The starting design is a 63-residue minibinder that lays two helices against a 4'-phosphopantetheinyl transferase domain-containing protein from Microdochium.

Target: MLPLSIGNDICHIPRIIKILRAQHGSRFVHRILTKQETLQPRAQSVLQCILAAETKSTQTGPDAPGRKDELRKAAEYIAGRFAAKEAAIKAHPQHNLTYHQIEIQRLKMPTKASPAPDEPSGQTMDDPRSSGPPVAKISPGNGQDPSFASVSISHDGEYAMAVCLSSASSST

Starting binder: SKAELRAERRFLKRNLARLERAQRSVKENGDPKDPATQRELRQLAAMIEDDREALRETEEALQ

The predicted pose of the binder on its target:
């Protein structure tokens, strides 16, 4: 059995909520997420939620109950991505990775092998949540080709956690 | 709270160290005439400056 490299990380979601609620919450998000990640629809929704929270400090009025739930869900998303990138860094100690050298994305499943051919169906669009498992695209720089590592991300209660598994490069 | 600020300081110091190691590696191993290397160095420099500013703000808040 050749060596695999594994990393994990656990992130306390309330910590992330406090960071995102602070005046510079979007700065934290941009520190963690790559530009490509911020273009994803979920990340755009999260950033809009965080920006709305930042501007609320200049308005009068009570916080709506739904806004706290939106911020909680934004924090869960960010905590998951943060934990996944920390896990990926630990799984690649040889690269001294930075957060921006890691992109969490979902693999697209091959479409020509999935459905029955040309059968009319009431489900012509796929559920976005079934677009494939998450992976970490690792771009170490210095002309090295990108590689991919498996990740798994979960959250429950106050914690998000992630595991990253990569094949250890031969160090010959 | 001060405990939270100390945790943020530790996080920023660790991330800054990662960025500085990455920058050093690109300077030592990259081709300075390659536009990809030049772009990577500019991006690293911007991230380092942002983290230094955040760290200074955090340390001021701890005083």
């Amino acid at each position: 059995m050749l060596p695999l490299s594994i990393g994990n990380d656990i992130c306390h979601i309330p910590r992330i909520i406090k960071i995102l609620r602070a005046q510079h919450g979007s700065r934290f998000v941009h520190r963690i997420l790559t530009k490509q990640e911020t273009l994803q629809p979920r990340a755009q929704s999260v950033l809009q939620c965080i920006l709305a929270a930042e501007t609320k400090s200049t308005q009068t009025g009570p916080d709506a109950p739904g806004r706290k739930d939106e911020l909680r869900k934004a924090a869960e998303y960010i905590a998951g991505r943060f934990a996944a990138k920390e896990a990926a860094i630990k799984a690649h100690p040889q690269h001294n990775l930075t957060y921006h050298q890691i992109e969490i994305q979902r693999l697209k499943m091959p479409t020509k092998a999935s459905p029955a051919p040309d059968e009319p169906s009431g489900q012509t669009m796929d559920d976005p949540r079934s677009s494939g498992p998450p992976v970490a695209k690792i771009s170490p720089g210095n002309g090295q080709d990108p590689s991919f590592a498996s990740v798994s991300i979960s959250h429950d209660g106050e914690y998000a956690m992630a595991v990253c598994l990569s094949s250890a490069s031969s160090s010959t | 709270s001060k405990a939270e600020l100390r945790a943020e300081r530790r996080f920023l110091k660790r991330n800054l160290a990662r960025l500085e190691r990455a920058q050093r590696s690109v300077k030592e191993n990259g081709d300075p005439k390659d536009p990809a290397t030049q772009r990577e160095l500019r991006q690293l420099a911007a991230m380092i400056e942002d983290d230094r500013e955040a760290l200074r703000e955090t340390e001021e808040a701890l005083q």

On the binder's first helix, Phe11 rests against target Phe28, Arg31, Phe82 and Tyr99, while Arg14 and Arg18 pair with target Glu86. On its second, Asp50, Asp51 and Glu57 form salt bridges with a basic patch made by target Arg27 and Arg31.

All structures and binding outcomes here are predicted computationally, not measured. Swapped residues always belong to the binder, and the partners they touch belong to the target.

## Mutant 1

What happens with Glu8 to Arg, Arg18 to Glu and Glu40 to Asp? Both glutamates only graze the target, while Arg18 pairs with Glu86, lies against Ile89 and hydrogen-bonds to Tyr99.

Result: The modelled interface deteriorates. The binder shifts pose, with Arg8 near Leu107, Glu18 on Leu165 and Asp40 on Leu2. Charge reversal opposite Glu86 may contribute.

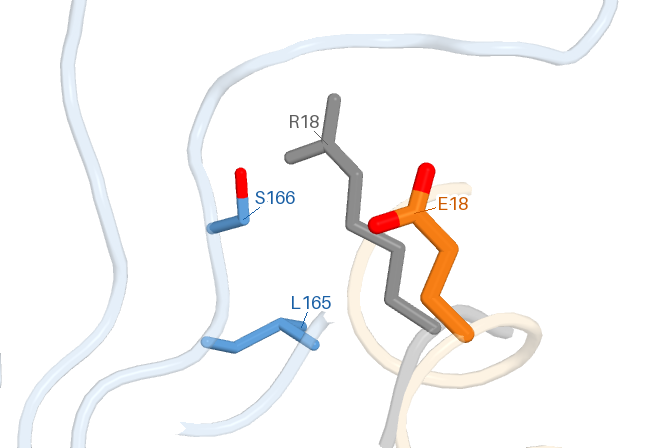
Arg18 to Glu with target Leu165 and Ser166, showing the old side chain in gray, the new in orange and target residues in blue. Throughout, dashed lines are the polar contacts of just the one model drawn; some don't hold up in repeat predictions, and the text doesn't count them.

## Mutant 2

Ala7, on the first helix, has no steady partner. How does Ala7 to Val fare?

Result: The calculation favors it, making this the current lead. Val7 meets Lys18 and Ile19, and binder Phe11 now reaches Ile19 too. The branched side chain probably extends the hydrophobic contact.

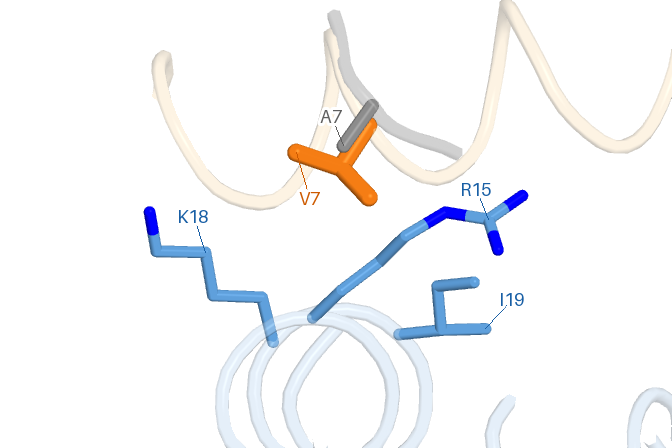
Ala7 to Val beside target Arg15, Lys18 and Ile19.

## Mutant 3

What about Glu4 to Asp, Asn15 to Ile and Ser25 to Ala? Glu4 lies against Lys18, Arg21 and Ala22; Asn15 brushes Arg31 and Tyr99, and Ser25 brushes Asn96.

Result: The set is predicted to be damaging. Asp4 keeps only Lys18, Ala25 touches Asn96, and Ile15 meets Phe28, Arg31, Ile32 and Tyr99. Binder Phe11 loses Ile32, so Ile15 may be competing with it.

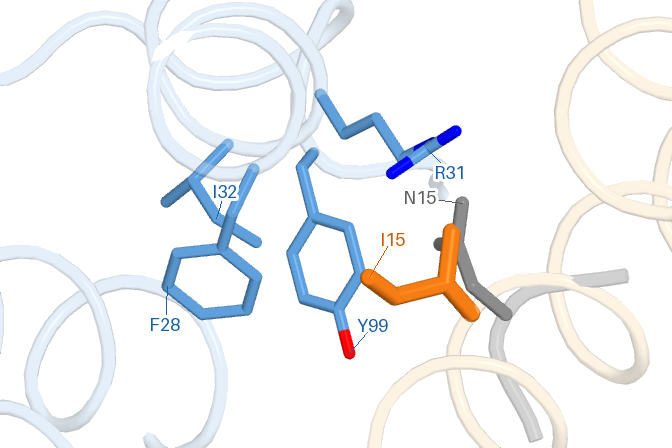
Asn15 to Ile among target Phe28, Arg31, Ile32 and Tyr99.

## Mutant 4

Phe11 sits among Ile19, Phe28, Ile32, Phe82 and Tyr99. What does Phe11 to Glu do?

Result: It is expected to reduce affinity sharply, and no reliable placement emerges. This hydrophobic pocket probably cannot repay the cost of burying a charge.

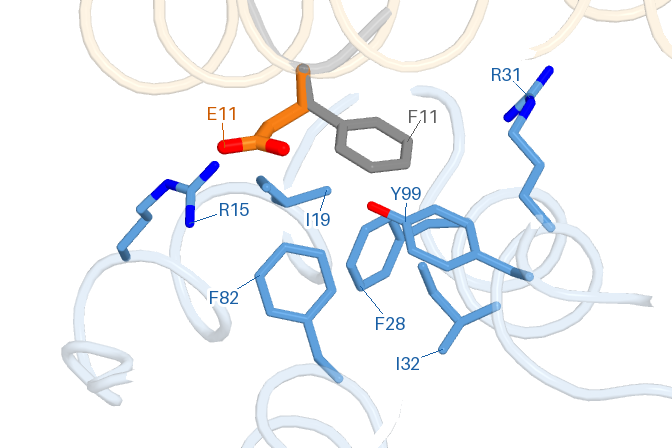
Phe11 to Glu with target Ile19, Phe28, Ile32, Phe82 and Tyr99.

## Mutant 5

How do Glu8 to Ser and Asn15 to Asp compare? Glu8 rests on Ala22, and Asn15 skims Arg31 and Tyr99.

Result: The modelled interface improves, and both swaps join the current lead. Ser8 makes little contact, while Asp15 forms a salt bridge with Arg31. That charge pairing is a plausible reason, though neither swap is tested alone.

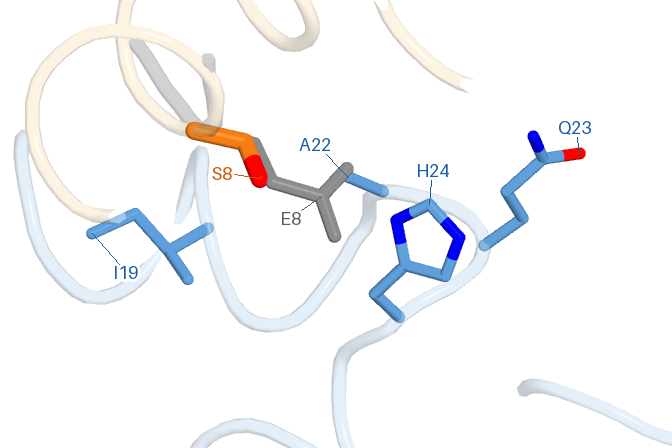
Glu8 to Ser near target Ile19, Ala22, Gln23 and His24.

## Mutant 6

What follows from Glu4 to Tyr, Ser8 to Lys and Arg18 to Tyr? Glu4 touches Lys18 and Arg21, Ser8 grazes Ile19 and Ala22, and Arg18 holds Glu86, Ile89 and Tyr99.

Result: The calculation strongly disfavors them and cannot place the binder with confidence. Tyrosine cannot replace the salt bridge to Glu86, which may be part of the cause.

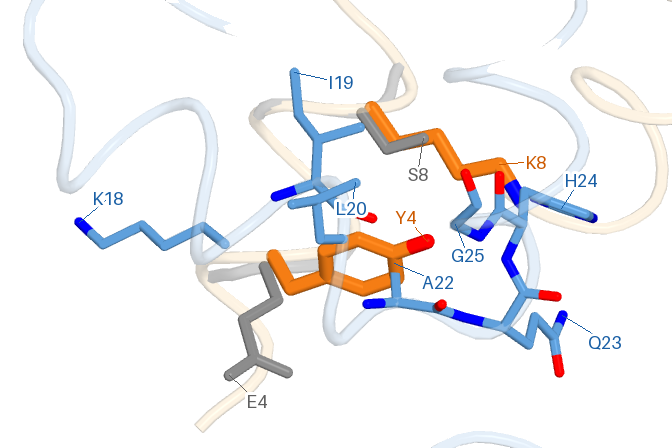
Glu4 to Tyr and Ser8 to Lys near target Lys18, Ile19 and Ala22.

## Mutant 7

With the same starting contacts, what about Glu4 to Arg, Ser8 to Met and Arg18 to Gln?

Result: Predicted affinity falls steeply, with no dependable pose. Arg4 would face basic Lys18 and Arg21, and Gln18 offers Glu86 no charge; either could matter.

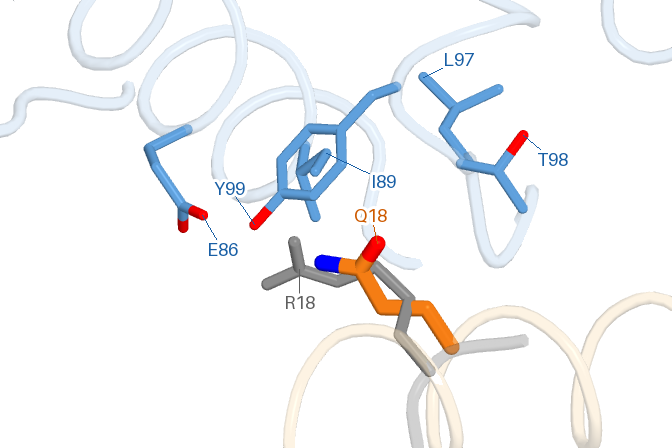
Arg18 to Gln with target Glu86, Ile89 and Tyr99.

## Mutant 8

Val7 touches Arg15, Lys18 and Ile19; on the second helix, Asp50 bridges Arg27 and Arg31, and Ala54 meets His24 and Arg27. How do Val7 to Met, Asp50 to Glu and Ala54 to Tyr fare?

Result: The modelled interface deteriorates badly. Met7 loses Lys18, and both Glu50 and Tyr54 lose Arg27. The larger side chains may fit poorly together.

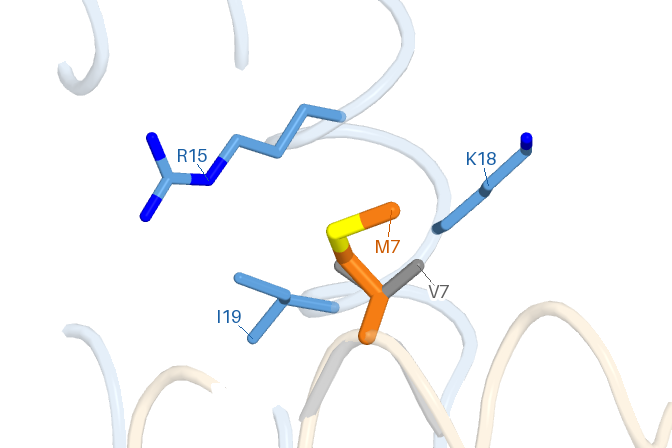
Val7 to Met beside target Arg15, Lys18 and Ile19.

## Mutant 9

Arg18 pairs with Glu86, and Asp50 with Arg27 and Arg31. What do Arg18 to Lys and Asp50 to Tyr bring?

Result: They are predicted to be very damaging, leaving the pose uncertain. Lysine keeps the charge but has fewer hydrogen-bond donors, and tyrosine trades an acid for bulk, so both are suspects.

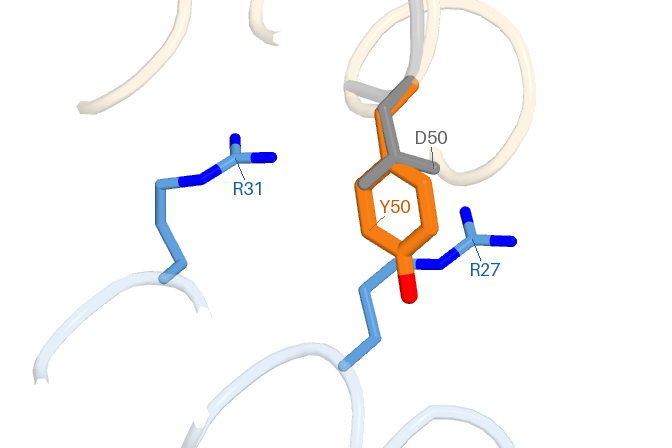
Asp50 to Tyr opposite target Arg27 and Arg31.

## Mutant 10

What does Asp50 to Glu do alone, at this position between Arg27 and Arg31?

Result: It is predicted to be tolerated, without displacing the current lead. Glu50 loses Arg27 but keeps the Arg31 salt bridge, which apparently suffices. Mutant 8's decline therefore probably involves Met7 or Tyr54.

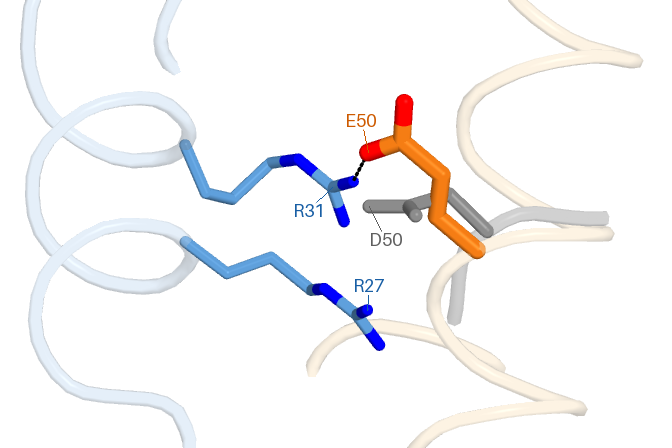
Asp50 to Glu opposite target Arg27 and Arg31.

## Mutant 11

On the second helix, Thr37 has no steady partner, Glu40 hydrogen-bonds to Gln101, and Ala54 touches His24 and Arg27. What about Thr37 to Val, Glu40 to Asn and Ala54 to Thr?

Result: Expected affinity is essentially unchanged, and the current lead stays. Val37 grazes Gly141, Asn40 adds contact there, and Thr54 hydrogen-bonds to Arg27 and Arg31. Binder Asp15 and Met47 no longer lie against Arg31, perhaps cancelling those gains.

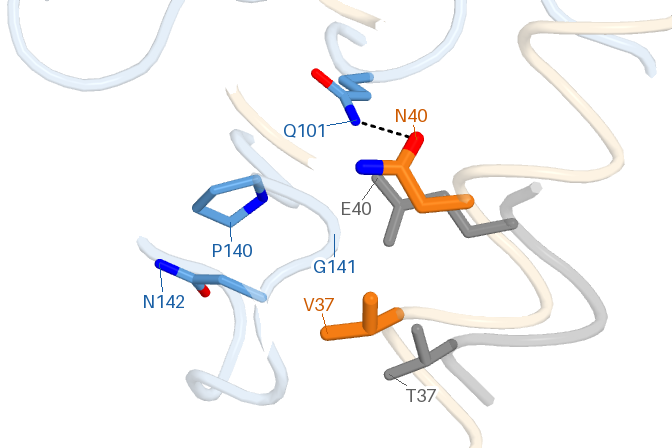
Glu40 to Asn and Thr37 to Val near target Gln101, Pro140, Gly141 and Asn142.

## Mutant 12

Glu4 lies against Lys18 and Arg21, and Asp50 against Arg27 and Arg31. How are Glu4 to Trp and Asp50 to Trp received?

Result: Together they are heavily disfavored by the calculation, and no convincing complex forms. Large neutral rings probably suit these basic patches less well than acids do.

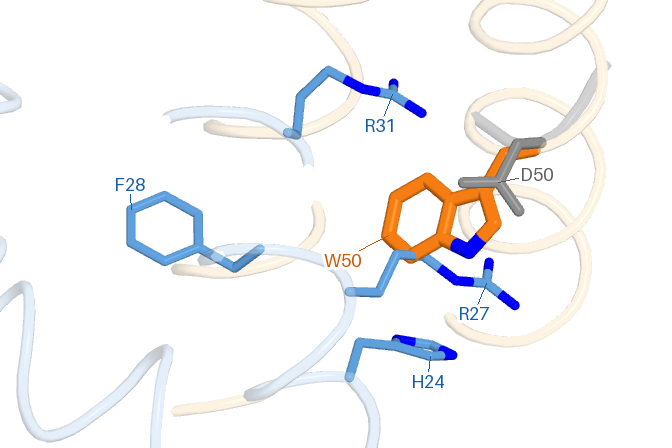
Asp50 to Trp with target His24, Arg27, Phe28 and Arg31.

## Mutant 13

What does Arg18 to Asn do alone, where arginine engages Glu86, Ile89 and Tyr99?

Result: The swap is expected to reduce affinity. Asn18 finds no lasting partner, probably being too short and lacking a charge for Glu86. Here the cost of replacing Arg18 is isolated.

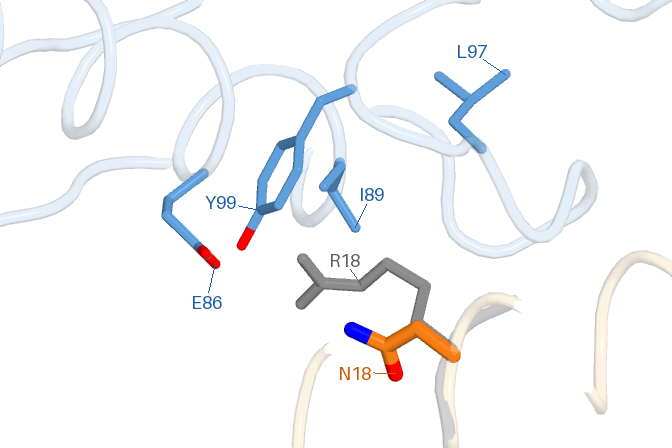
Arg18 to Asn with target Glu86, Ile89, Leu97 and Tyr99.

## Mutant 14

Ser8 skims Ile19 and Ala22, and Leu19, on the first helix, rests on Thr98. What comes of Ser8 to Met and Leu19 to Trp?

Result: The modelled interface deteriorates severely, with no trustworthy pose. Either larger side chain might crowd the target, but there are no contacts to settle it.

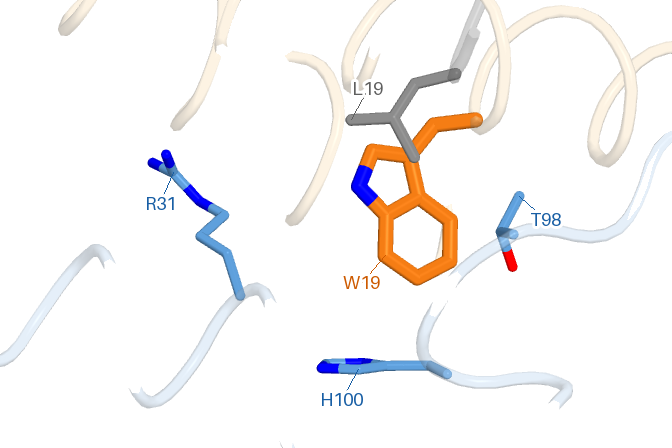
Leu19 to Trp near target Arg31, Thr98 and His100.

## Mutant 15

What about Glu40 to Asn, Met47 to Asp and Ala54 to Thr? Glu40 bonds to Gln101, Met47 lies against Arg31 and His100, and Ala54 touches His24 and Arg27.

Result: The trio is predicted to be advantageous and becomes the current lead. Asn40 keeps Gln101 and bonds to the Gly141 backbone. Asp47 forms a salt bridge with Arg31 and a hydrogen bond with His100, while Thr54 bonds to Arg27. Comparison with mutant 11 points toward Asp47, although that mutant also carries Val37.

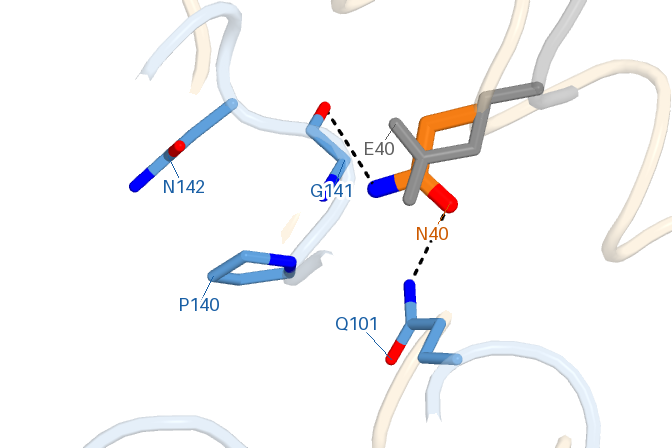
Glu40 to Asn beside target Gln101, Pro140, Gly141 and Asn142.

## Mutant 16

Leu19 rests on Thr98, and Asp51 pairs with Arg31. How do Leu19 to Ala and Asp51 to Glu fare?

Result: The calculation disfavors the pair. Ala19 hardly reaches Thr98. Glu51 keeps its salt bridge, but binder Asp15 loses its own to Arg31. Lost packing or a disturbed charge network could be responsible.

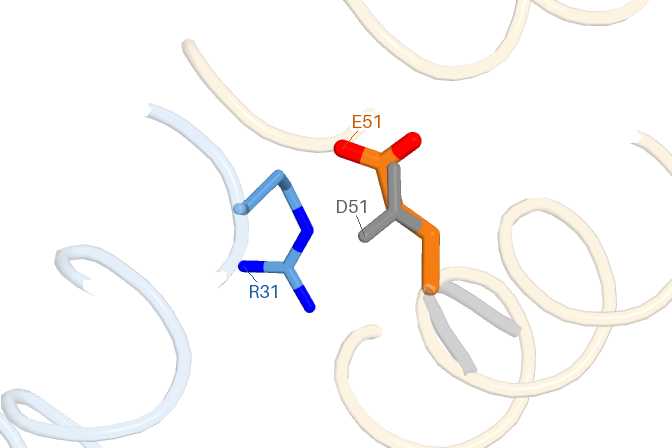
Asp51 to Glu beside target Arg31.

## What this target wants

The best design is mutant 15, carrying Val7, Ser8, Asp15, Asn40, Asp47 and Thr54. Its interface is confidently modelled and predicted to be far better than the starting one.

Final binder: SKAELRVSRRFLKRDLARLERAQRSVKENGDPKDPATQRNLRQLAADIEDDRETLRETEEALQ

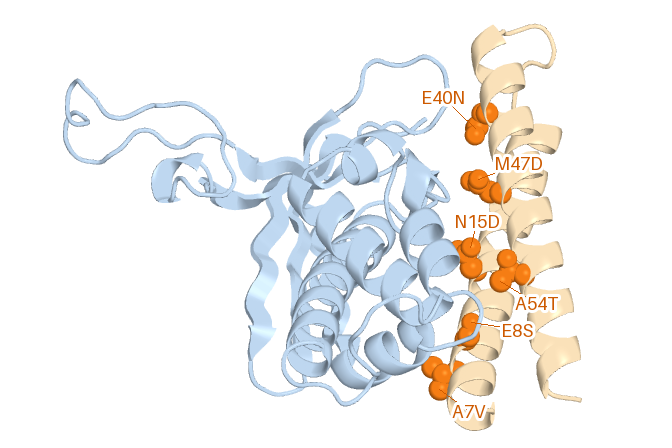
The final complex, with the target pale blue, the binder pale orange and side chains changed from the start as orange spheres.

The predictions favor a hydrophobic anchor flanked by matched charges. Binder Phe11 fills the pocket of target Phe28, Ile32, Phe82 and Tyr99, with Val7 against target Lys18 and Ile19. Binder Arg14 and Arg18 pair with target Glu86, while binder Asp15, Asp47, Asp50 and Asp51 surround target Arg31; glutamate also serves at position 50. At the edges, binder Glu4 and Glu57 meet target arginines, Asn40 and Thr54 supply hydrogen bonds, and Leu19 covers target Thr98.

The clearest things to avoid are a charge at binder position 11 and the loss of Arg18. Bulky side chains at binder positions 4, 8, 19, 50 and 54 also look unfavorable, though they are tested only alongside other swaps.